# Tuning a helical minibinder against a bacterial tyrosine phosphatase

The binder covered a patch of loops on a protein-tyrosine-phosphatase from Betaproteobacteria, where exposed hydrophobic and aromatic side chains were bordered by charged residues on nearby helices. An 85-residue minibinder, it met this surface with its first two helices and the loop between them.

Target sequence: MFKILLVCMGNICRSPLAASVMHAEVARRQLADRVALDSAGTLGAHQGEKADRRAVALAQERGYDQILRERARKVIDEDFDRFDLILAMDRDNLGQLQRICPEHHQHKLHLFLEYAGVEERSEVPDPYYGNAAGFETVLRLCEQGVDGVLRRVVQTW

Starting binder: MFDIREEIREVFDKFKRFLYEEYRKGDEEYLKRAVKYMVYEILYKLNEKGVDSEETAKVALEVLLEELNNERFIKYVREVIEEIL

Computed backbone of the complex, before any changes:
Amino acid sequence: MFKILLVCMGNICRSPLAASVMHAEVARRQLADRVALDSAGTLGAHQGEKADRRAVALAQERGYDQILRERARKVIDEDFDRFDLILAMDRDNLGQLQRICPEHHQHKLHLFLEYAGVEERSEVPDPYYGNAAGFETVLRLCEQGVDGVLRRVVQTW
Amino acid sequence: MFDIREEIREVFDKFKRFLYEEYRKGDEEYLKRAVKYMVYEILYKLNEKGVDSEETAKVALEVLLEELNNERFIKYVREVIEEIL
């Protein structure tokens, strides 16, 4: 089982959207017995909370219902052992992970869109301060990123 | 009827422990980003209740300065709010 962790700051907007997309694509590609995933945040202020209502509404509109099961949590030390690939939504998220990650696990840390080979952008922007168009941009980037990640992961098998 | 000041205190209380934990780590840029995240959560929650961002920012500054006695937190709160105003 190959395990992927998706990380943003609060774990209520970007990483829940990316996770809900990846759950759907893992199922559609018949990878559920080979790929497992979770999401987490670098800041624990939202521990236990549902995803942001704006993210939920958009994901449901697009058929990504797994977002309803997402609950925010902070990254913990055990995550660096448990997960094979840890994907940060932006460079700030990546930097925070690098500070707490043991040296022998640093090779697991990557920027989500960069790892996926998405050339349009290297970072998923934080939609928290924006409008509905910001959430749509995030979801589109998550779709591109998930596609690239899963293709790359399968290729290394 | 909701109380704007109470709503702001509720958000601060949720973030308080995590902000102090990040403060002790000494990463000034990450601490400022965490403060900004909290302030924007305040703006969002009060905007949903019909309070505009300028009014919210002014009241948030008042409330947060009452709650904080740490000059570095006060500095970052003021900087973030001034960027909004």

Nothing was tested at the bench, and all structures and binding effects here came from computation. Every substitution was in the binder, and each variant was compared with its parent, the best design up to that point.

## Helix 2 and positions away from the target

The first variant was Tyr30Ala. In helix 2, Tyr30 lay against the target's Met9, Asp92 and Gln96 and hydrogen-bonded to Thr42. The variant was predicted to bind more weakly, and it could not be placed reliably on the target. A methyl group probably left too much of this site empty, besides offering no hydrogen bond.

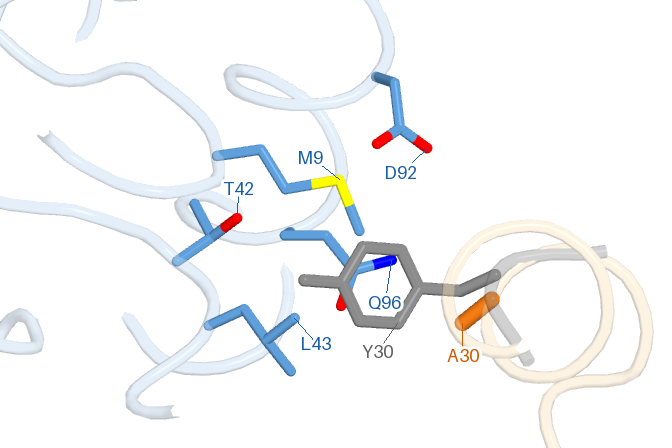
Tyr30Ala overlaid on the parent's pose near target Met9, Thr42, Asp92 and Gln96, with the old side chain gray, the new one orange and target residues blue. Only one of the repeated predictions is pictured each time, with dashes for its possible hydrogen bonds; the discussion ignores those that don't recur across predictions.

Glu41Asp came with Val80Thr. Glu41, in helix 2, hydrogen-bonded to the target's His46 and touched Tyr128, while Val80 in helix 4 had no lasting contact. Predicted binding was about the same, and the parent was kept. The shorter acid hydrogen-bonded to Tyr128 instead of His46, apparently an even trade, and Thr80 stayed off the target.

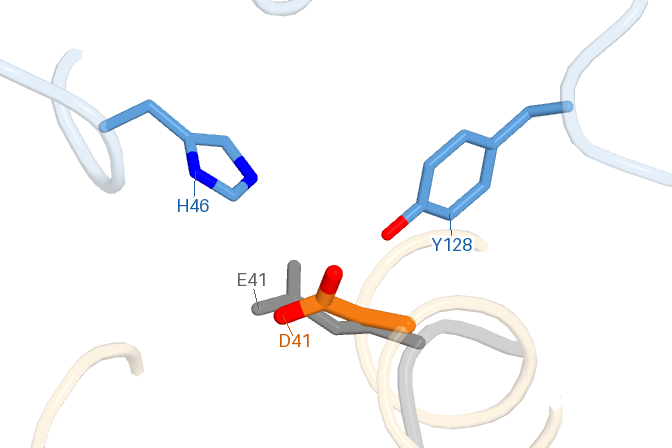
Glu41Asp beside target His46 and Tyr128.

Glu10Lys and Tyr23Leu changed two helix 1 residues without steady target contacts. The pair was predicted to bind about as tightly as the parent and was set aside. Neither new side chain engaged the target, which may explain the indifference, although the binder's Lys14 picked up a hydrogen bond to target His46.

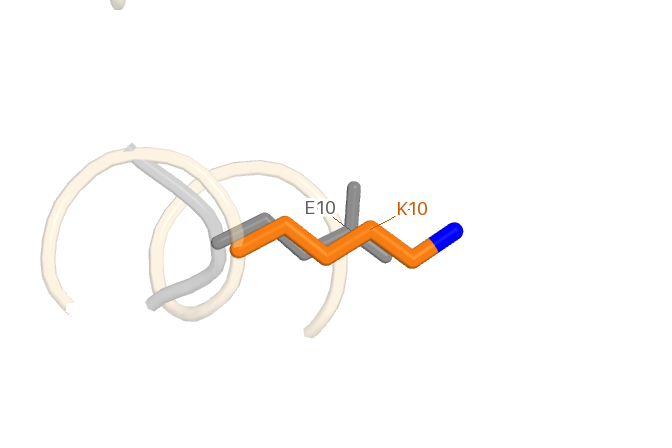
Glu10Lys, with no target residue near enough to be drawn.

## The connecting loop and its flanking helices

Asp27Gly was paired with Tyr44Trp. From the binder's loop, Asp27 hydrogen-bonded to target Gln96 and formed a salt bridge with Arg99; Tyr44, late in helix 2, rested on target Arg54. The prediction was for much weaker binding, with no dependable pose. Glycine removed the charge and may have loosened the loop, but the bulkier tryptophan could also have been responsible.

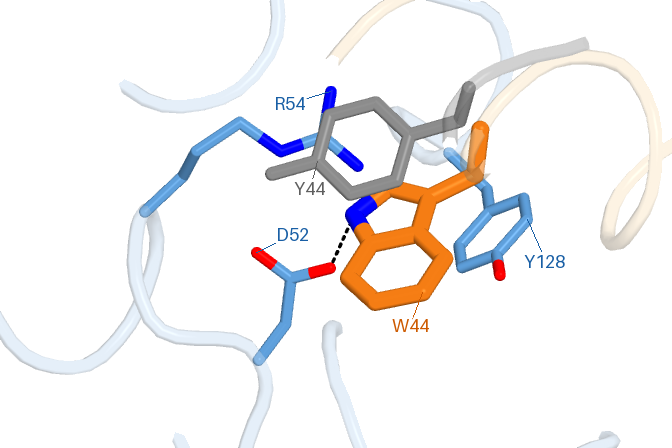
Tyr44Trp near target Asp52, Arg54 and Tyr128.

Next came Glu21Trp and Tyr30Val. Glu21 in helix 1 only grazed the target's Lys74, whereas Tyr30 filled the site by Met9 and Thr42. This variant was predicted to bind far more weakly, and its position on the target was uncertain. Like alanine, valine lacked tyrosine's reach and hydroxyl, a plausible cause, though the share due to Trp21 was unknown.

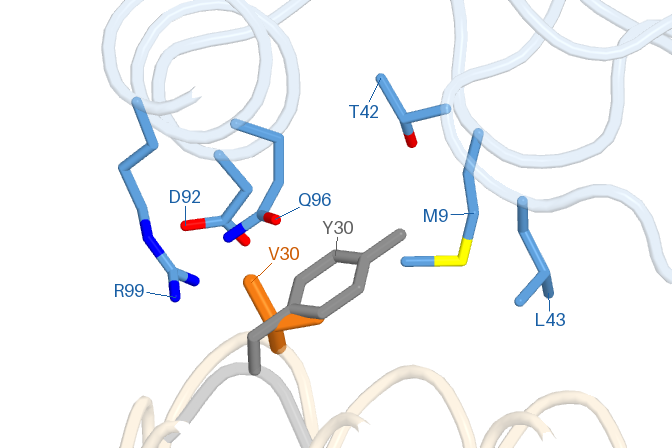
Tyr30Val among target Met9, Thr42, Leu43, Asp92 and Gln96.

Lys36Asp and Tyr37Trp altered neighbors in helix 2. Lys36 just brushed target Tyr129, while Tyr37 nestled among Met9, Gly10, Leu43, His46 and Tyr128 and hydrogen-bonded to His46. Binding was predicted to weaken, and no trustworthy complex emerged. Tryptophan may have been too wide for the pocket, or the charge reversal at 36 may have been unwelcome.

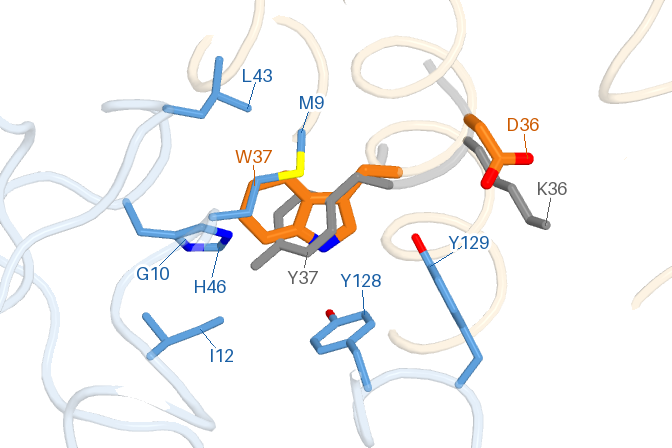
Tyr37Trp and Lys36Asp with target Met9, Gly10, His46, Tyr128 and Tyr129.

## Around the target's Leu43 loop and out to the edges

Phe18Asp was combined with Tyr37Phe. In helix 1, Phe18 covered the target's Leu43, Gly44 and Ala45, and Tyr37 occupied the pocket by His46. The variant was predicted to bind more tightly and became the parent.

Asp18 hydrogen-bonded to the backbone of target Gly44 and Ala45 and formed a salt bridge with Lys74, as did the binder's Glu21. Exposed backbone NH groups beside a lysine are a natural home for a carboxylate. Phe37 kept the ring contacts without the hydrogen bond to His46. The new polar network offered a likely explanation, but neither substitution was tried alone.

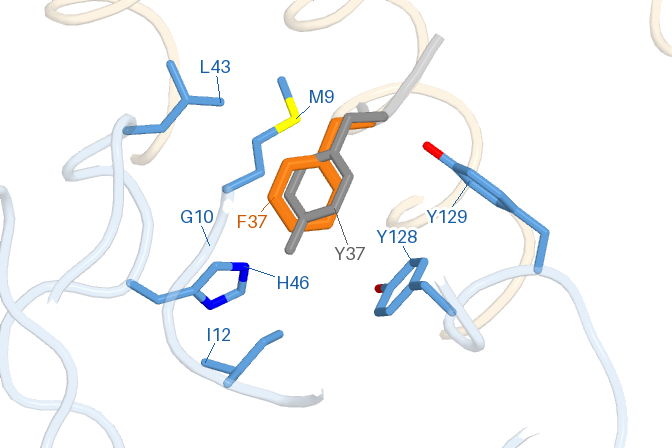
Tyr37Phe among target Met9, Gly10, Ile12, Leu43, His46 and Tyr128.

Tyr30Met and Glu41Val followed. In the new parent, Tyr30 touched target Met9, Leu43 and Gln96 and hydrogen-bonded to Thr42, while Glu41 bonded to His46 and touched Tyr128. Together they were predicted to weaken binding. Met30 and Val41 preserved the packing but lost the hydrogen bonds, suggesting that hydrophobic contact was insufficient at one or both sites.

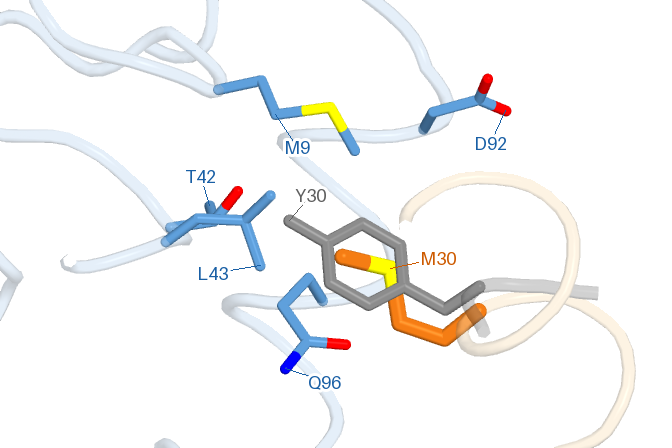
Tyr30Met near target Met9, Thr42, Leu43 and Gln96.

Asp27Trp and Glu48Lys replaced acids at opposite edges of the interface. Asp27 formed a salt bridge with target Arg99, and Glu48, near the end of helix 2, formed one with Arg53. Far weaker binding was predicted, and no reliable arrangement was found. Neither replacement could pair ionically with arginine, and Lys48 might have been repelled.

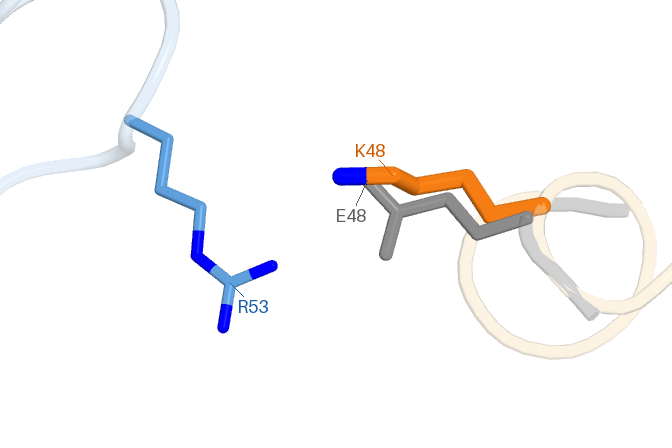
Glu48Lys overlaid on the parent's pose beside target Arg53.

Phe15Trp was made alone, at a helix 1 position where the parent's phenylalanine touched target Ala45. It was predicted to bind much more tightly and was carried forward. Trp15 spanned both Leu43 and Ala45, so the larger ring probably covered this hydrophobic patch better. Elsewhere, the binder's Phe37 exchanged contact with target Leu43 for Ile12, and its Lys36 settled against Tyr129, hinting at a small shift in fit.

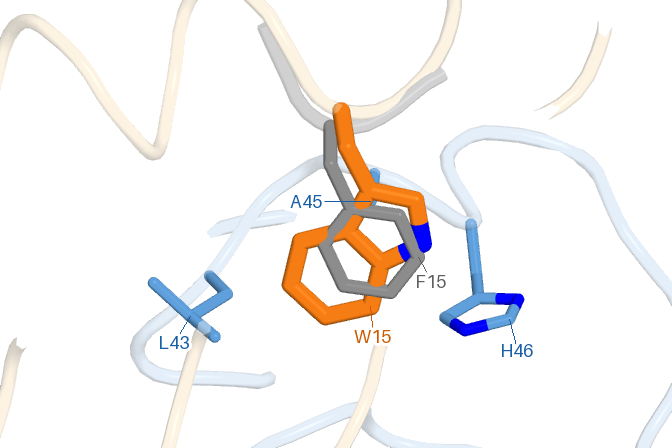
Phe15Trp beside target Leu43, Ala45 and His46.

## The Tyr128 and His46 sides of the site

Glu21Asn was tried with Tyr40His. Glu21 held its salt bridge to target Lys74, and Tyr40 in helix 2 leaned on target Tyr129. Predicted binding fell sharply. Asn21 made no lasting contact, while His40 touched both Tyr128 and Tyr129, and the binder's Tyr44 lost its hold on Tyr128. The missing ion pair and the smaller ring were both possible causes.

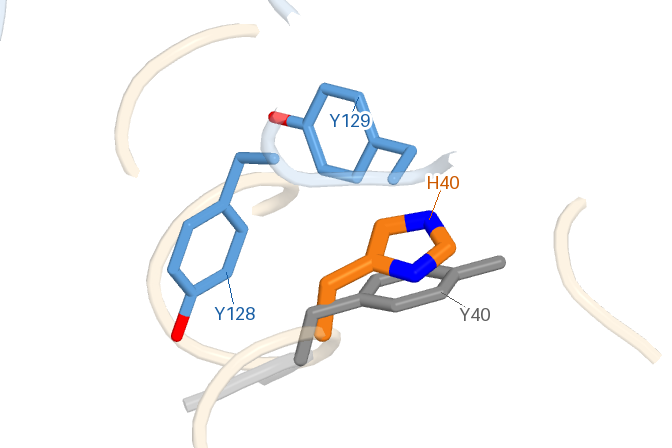
Tyr40His against target Tyr128 and Tyr129.

Trp15Ile and Tyr40Leu made two aromatic residues aliphatic. Trp15 had covered target Leu43 and Ala45, and Tyr40 had met Tyr129. The variant was predicted to bind much more weakly, with no convincing pose. Branched side chains presumably could not reproduce the broad face of a ring at one or both positions.

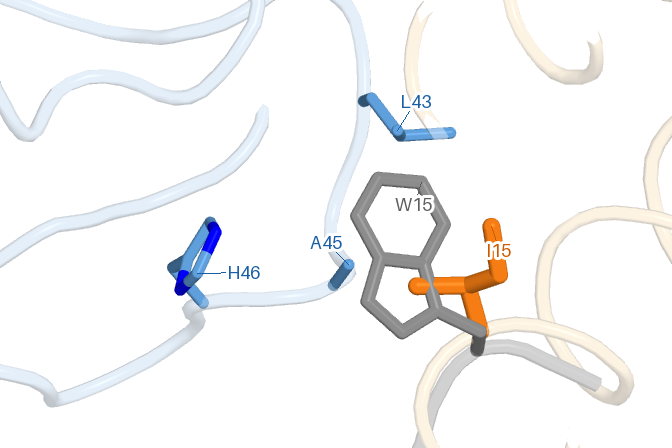
Trp15Ile near target Leu43, Ala45 and His46.

In the variant with Lys36Trp and Glu41Ser, the outgoing lysine had rested on target Tyr129 and the glutamate had hydrogen-bonded to His46. Binding was predicted to be far weaker, and the binder's placement was unresolved. Serine may have been too short to reach His46, or tryptophan too bulky beside Tyr129.

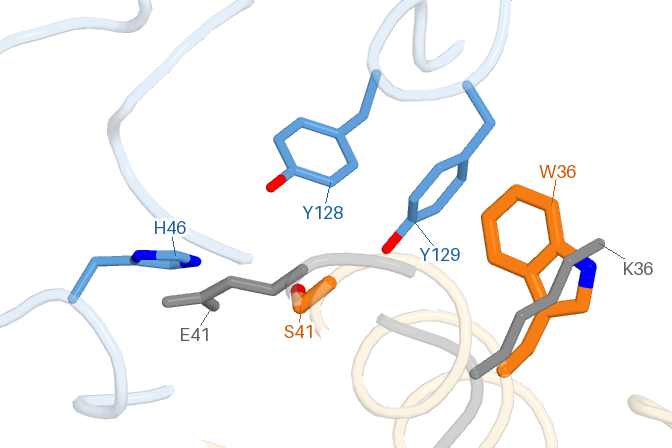
Glu41Ser and Lys36Trp with target His46, Tyr128 and Tyr129.

Trp15Tyr came with Asp18Phe, which restored the starting residue. Trp15 lay over target Leu43 and Ala45, while Asp18 bound the Gly44 and Ala45 backbone and Lys74. The prediction was for much weaker binding. Tyr15 kept the packing and added a hydrogen bond to His46, but Phe18 merely touched the loop, and the binder's Glu21 also lost Lys74. This fitted a preference for acid at 18, although the smaller ring at 15 may have contributed.

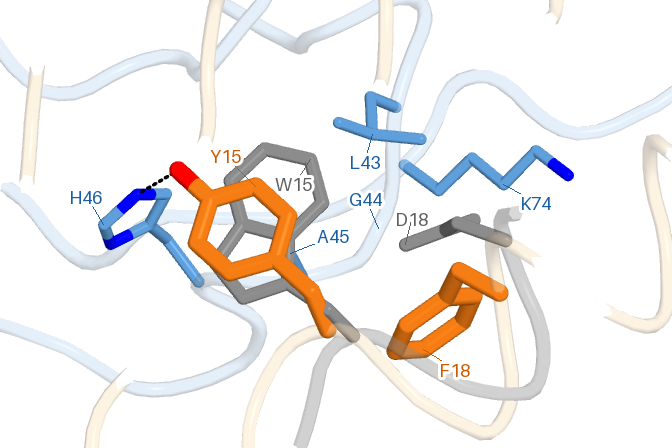
Asp18Phe and Trp15Tyr along target Leu43, Gly44, Ala45, His46 and Lys74.

Tyr23Leu and Glu41Asp, each seen earlier with a different partner, were now combined. Tyr23 had no steady target contact, and Glu41 hydrogen-bonded to target His46. This variant was predicted to bind more tightly and took over as parent.

Asp41 hydrogen-bonded to both His46 and Tyr128, where previously it had traded one for the other, and the binder's Tyr44 gained contact with target Arg54. The revised interface may have positioned the shorter acid better. Leu23 stayed off the target, though an indirect effect could not be excluded.

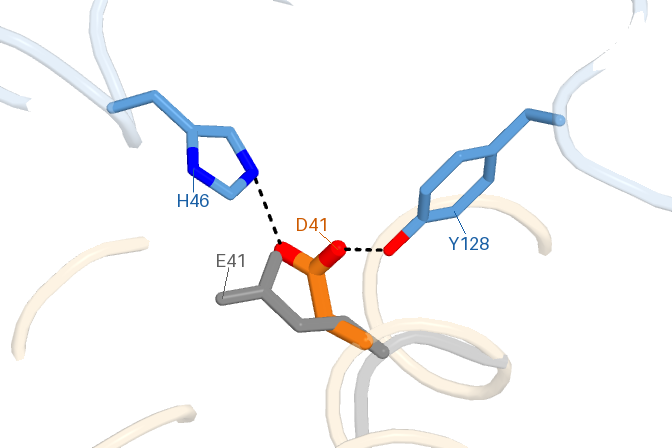
Glu41Asp with target His46 and Tyr128.

## Along the length of helix 2

Glu29His and Glu48Asp lay at opposite ends of the helix. Glu29 had no persistent target contact, while Glu48 rested against target Arg53 in a salt bridge. Tighter binding was predicted, and both substitutions were kept.

His29 hydrogen-bonded to target Asp92, and the binder's Arg33 gained a salt bridge to Asp126. Asp48 only skimmed Arg53, so that salt bridge appeared dispensable here. Removing a negative charge near Asp92 could have helped, but the two effects were not separated.

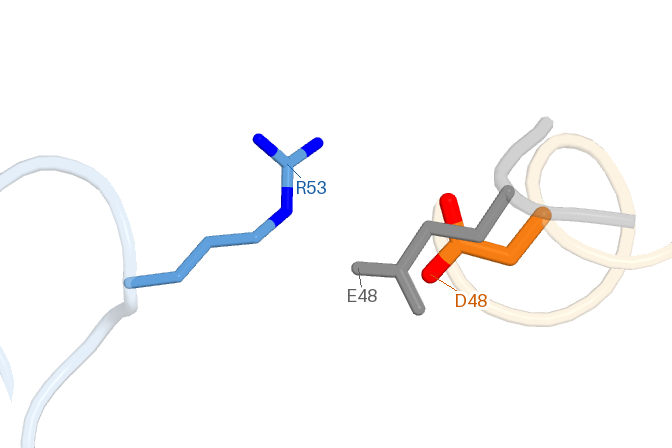
Glu48Asp beside target Arg53.

Tyr30Phe was paired with Ala34Gly. Tyr30 contacted target Met9, Leu43, Asp92 and Gln96 and hydrogen-bonded to Thr42; Ala34 lightly touched Met9 and Leu43. The variant was predicted to bind far more weakly. Phe30 left Met9 and Leu43 and moved toward Gly95 and Arg99, while the binder's Lys25 and Asp27 lost their hydrogen bonds to Gln96. The hydroxyl probably had held the ring in place, though Gly34 may also have destabilized the helix.

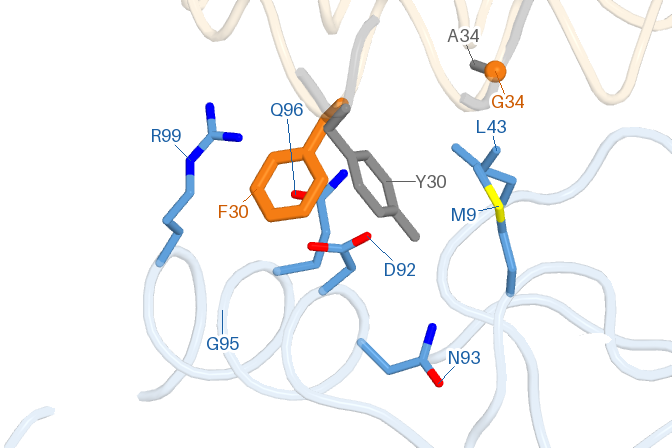
Tyr30Phe and Ala34Gly near target Met9, Leu43, Asp92, Gly95, Gln96 and Arg99.

Tyr40Arg, on its own, replaced the ring lying against target Tyr128 and Tyr129. Predicted binding weakened greatly. Arg40 still touched both tyrosines, but the binder's Arg33 lost target Asp126, its Phe37 lost Ile12, and its Tyr44 lost a hydrogen bond to the Tyr128 backbone. Tyrosine's rigid ring may have seated this stretch of helix in a way that a flexible, charged side chain could not.

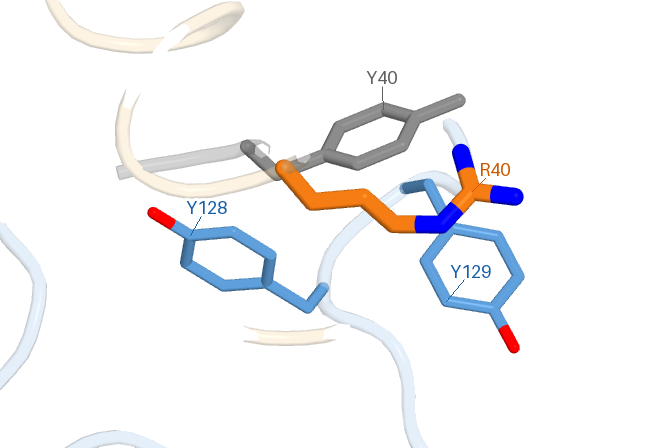
Tyr40Arg against target Tyr128 and Tyr129.

## The interface as a whole

The best design carried Phe15Trp, Phe18Asp, Tyr23Leu, Glu29His, Tyr37Phe, Glu41Asp and Glu48Asp. It was predicted to bind much more tightly than the starting binder, with a confidently modelled interface.

Final binder: MFDIREEIREVFDKWKRDLYEELRKGDEHYLKRAVKFMVYDILYKLNDKGVDSEETAKVALEVLLEELNNERFIKYVREVIEEIL

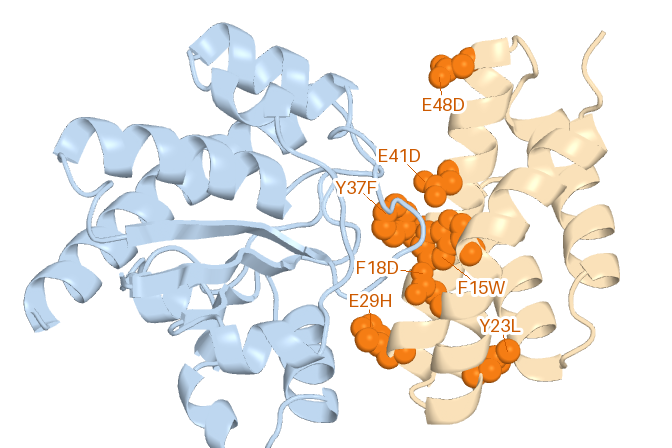
The final complex, with the target pale blue, the binder pale orange and side chains that differ from the start as orange spheres.

The predictions favored a set of aromatic side chains on the binder: tryptophan at 15 over target Leu43 and Ala45, tyrosine at 30 reaching Thr42, phenylalanine at 37 in the pocket by Met9 and Tyr128, and tyrosine at 40 against Tyr128 and Tyr129. Single substitutions gave the clearest evidence for 15, 30 and 40.

Around these, the favored designs matched the target's polar groups. They placed aspartate at 18 for the Gly44 and Ala45 backbone and Lys74, glutamate at 21 for Lys74, aspartate at 27 near Gln96, and aspartate at 41 between His46 and Tyr128. The binder's His29 and Arg33 faced the acidic patch around target Asp92.

The predictions argued against smaller or non-aromatic residues at 15, 30 and 40, losing the hydroxyl at 30, removing the acids at 18, 21, 27, 41 or 48, and putting tryptophan at 36, 37 or 44. Most of those cautions came from paired substitutions, so they applied less certainly to any one position.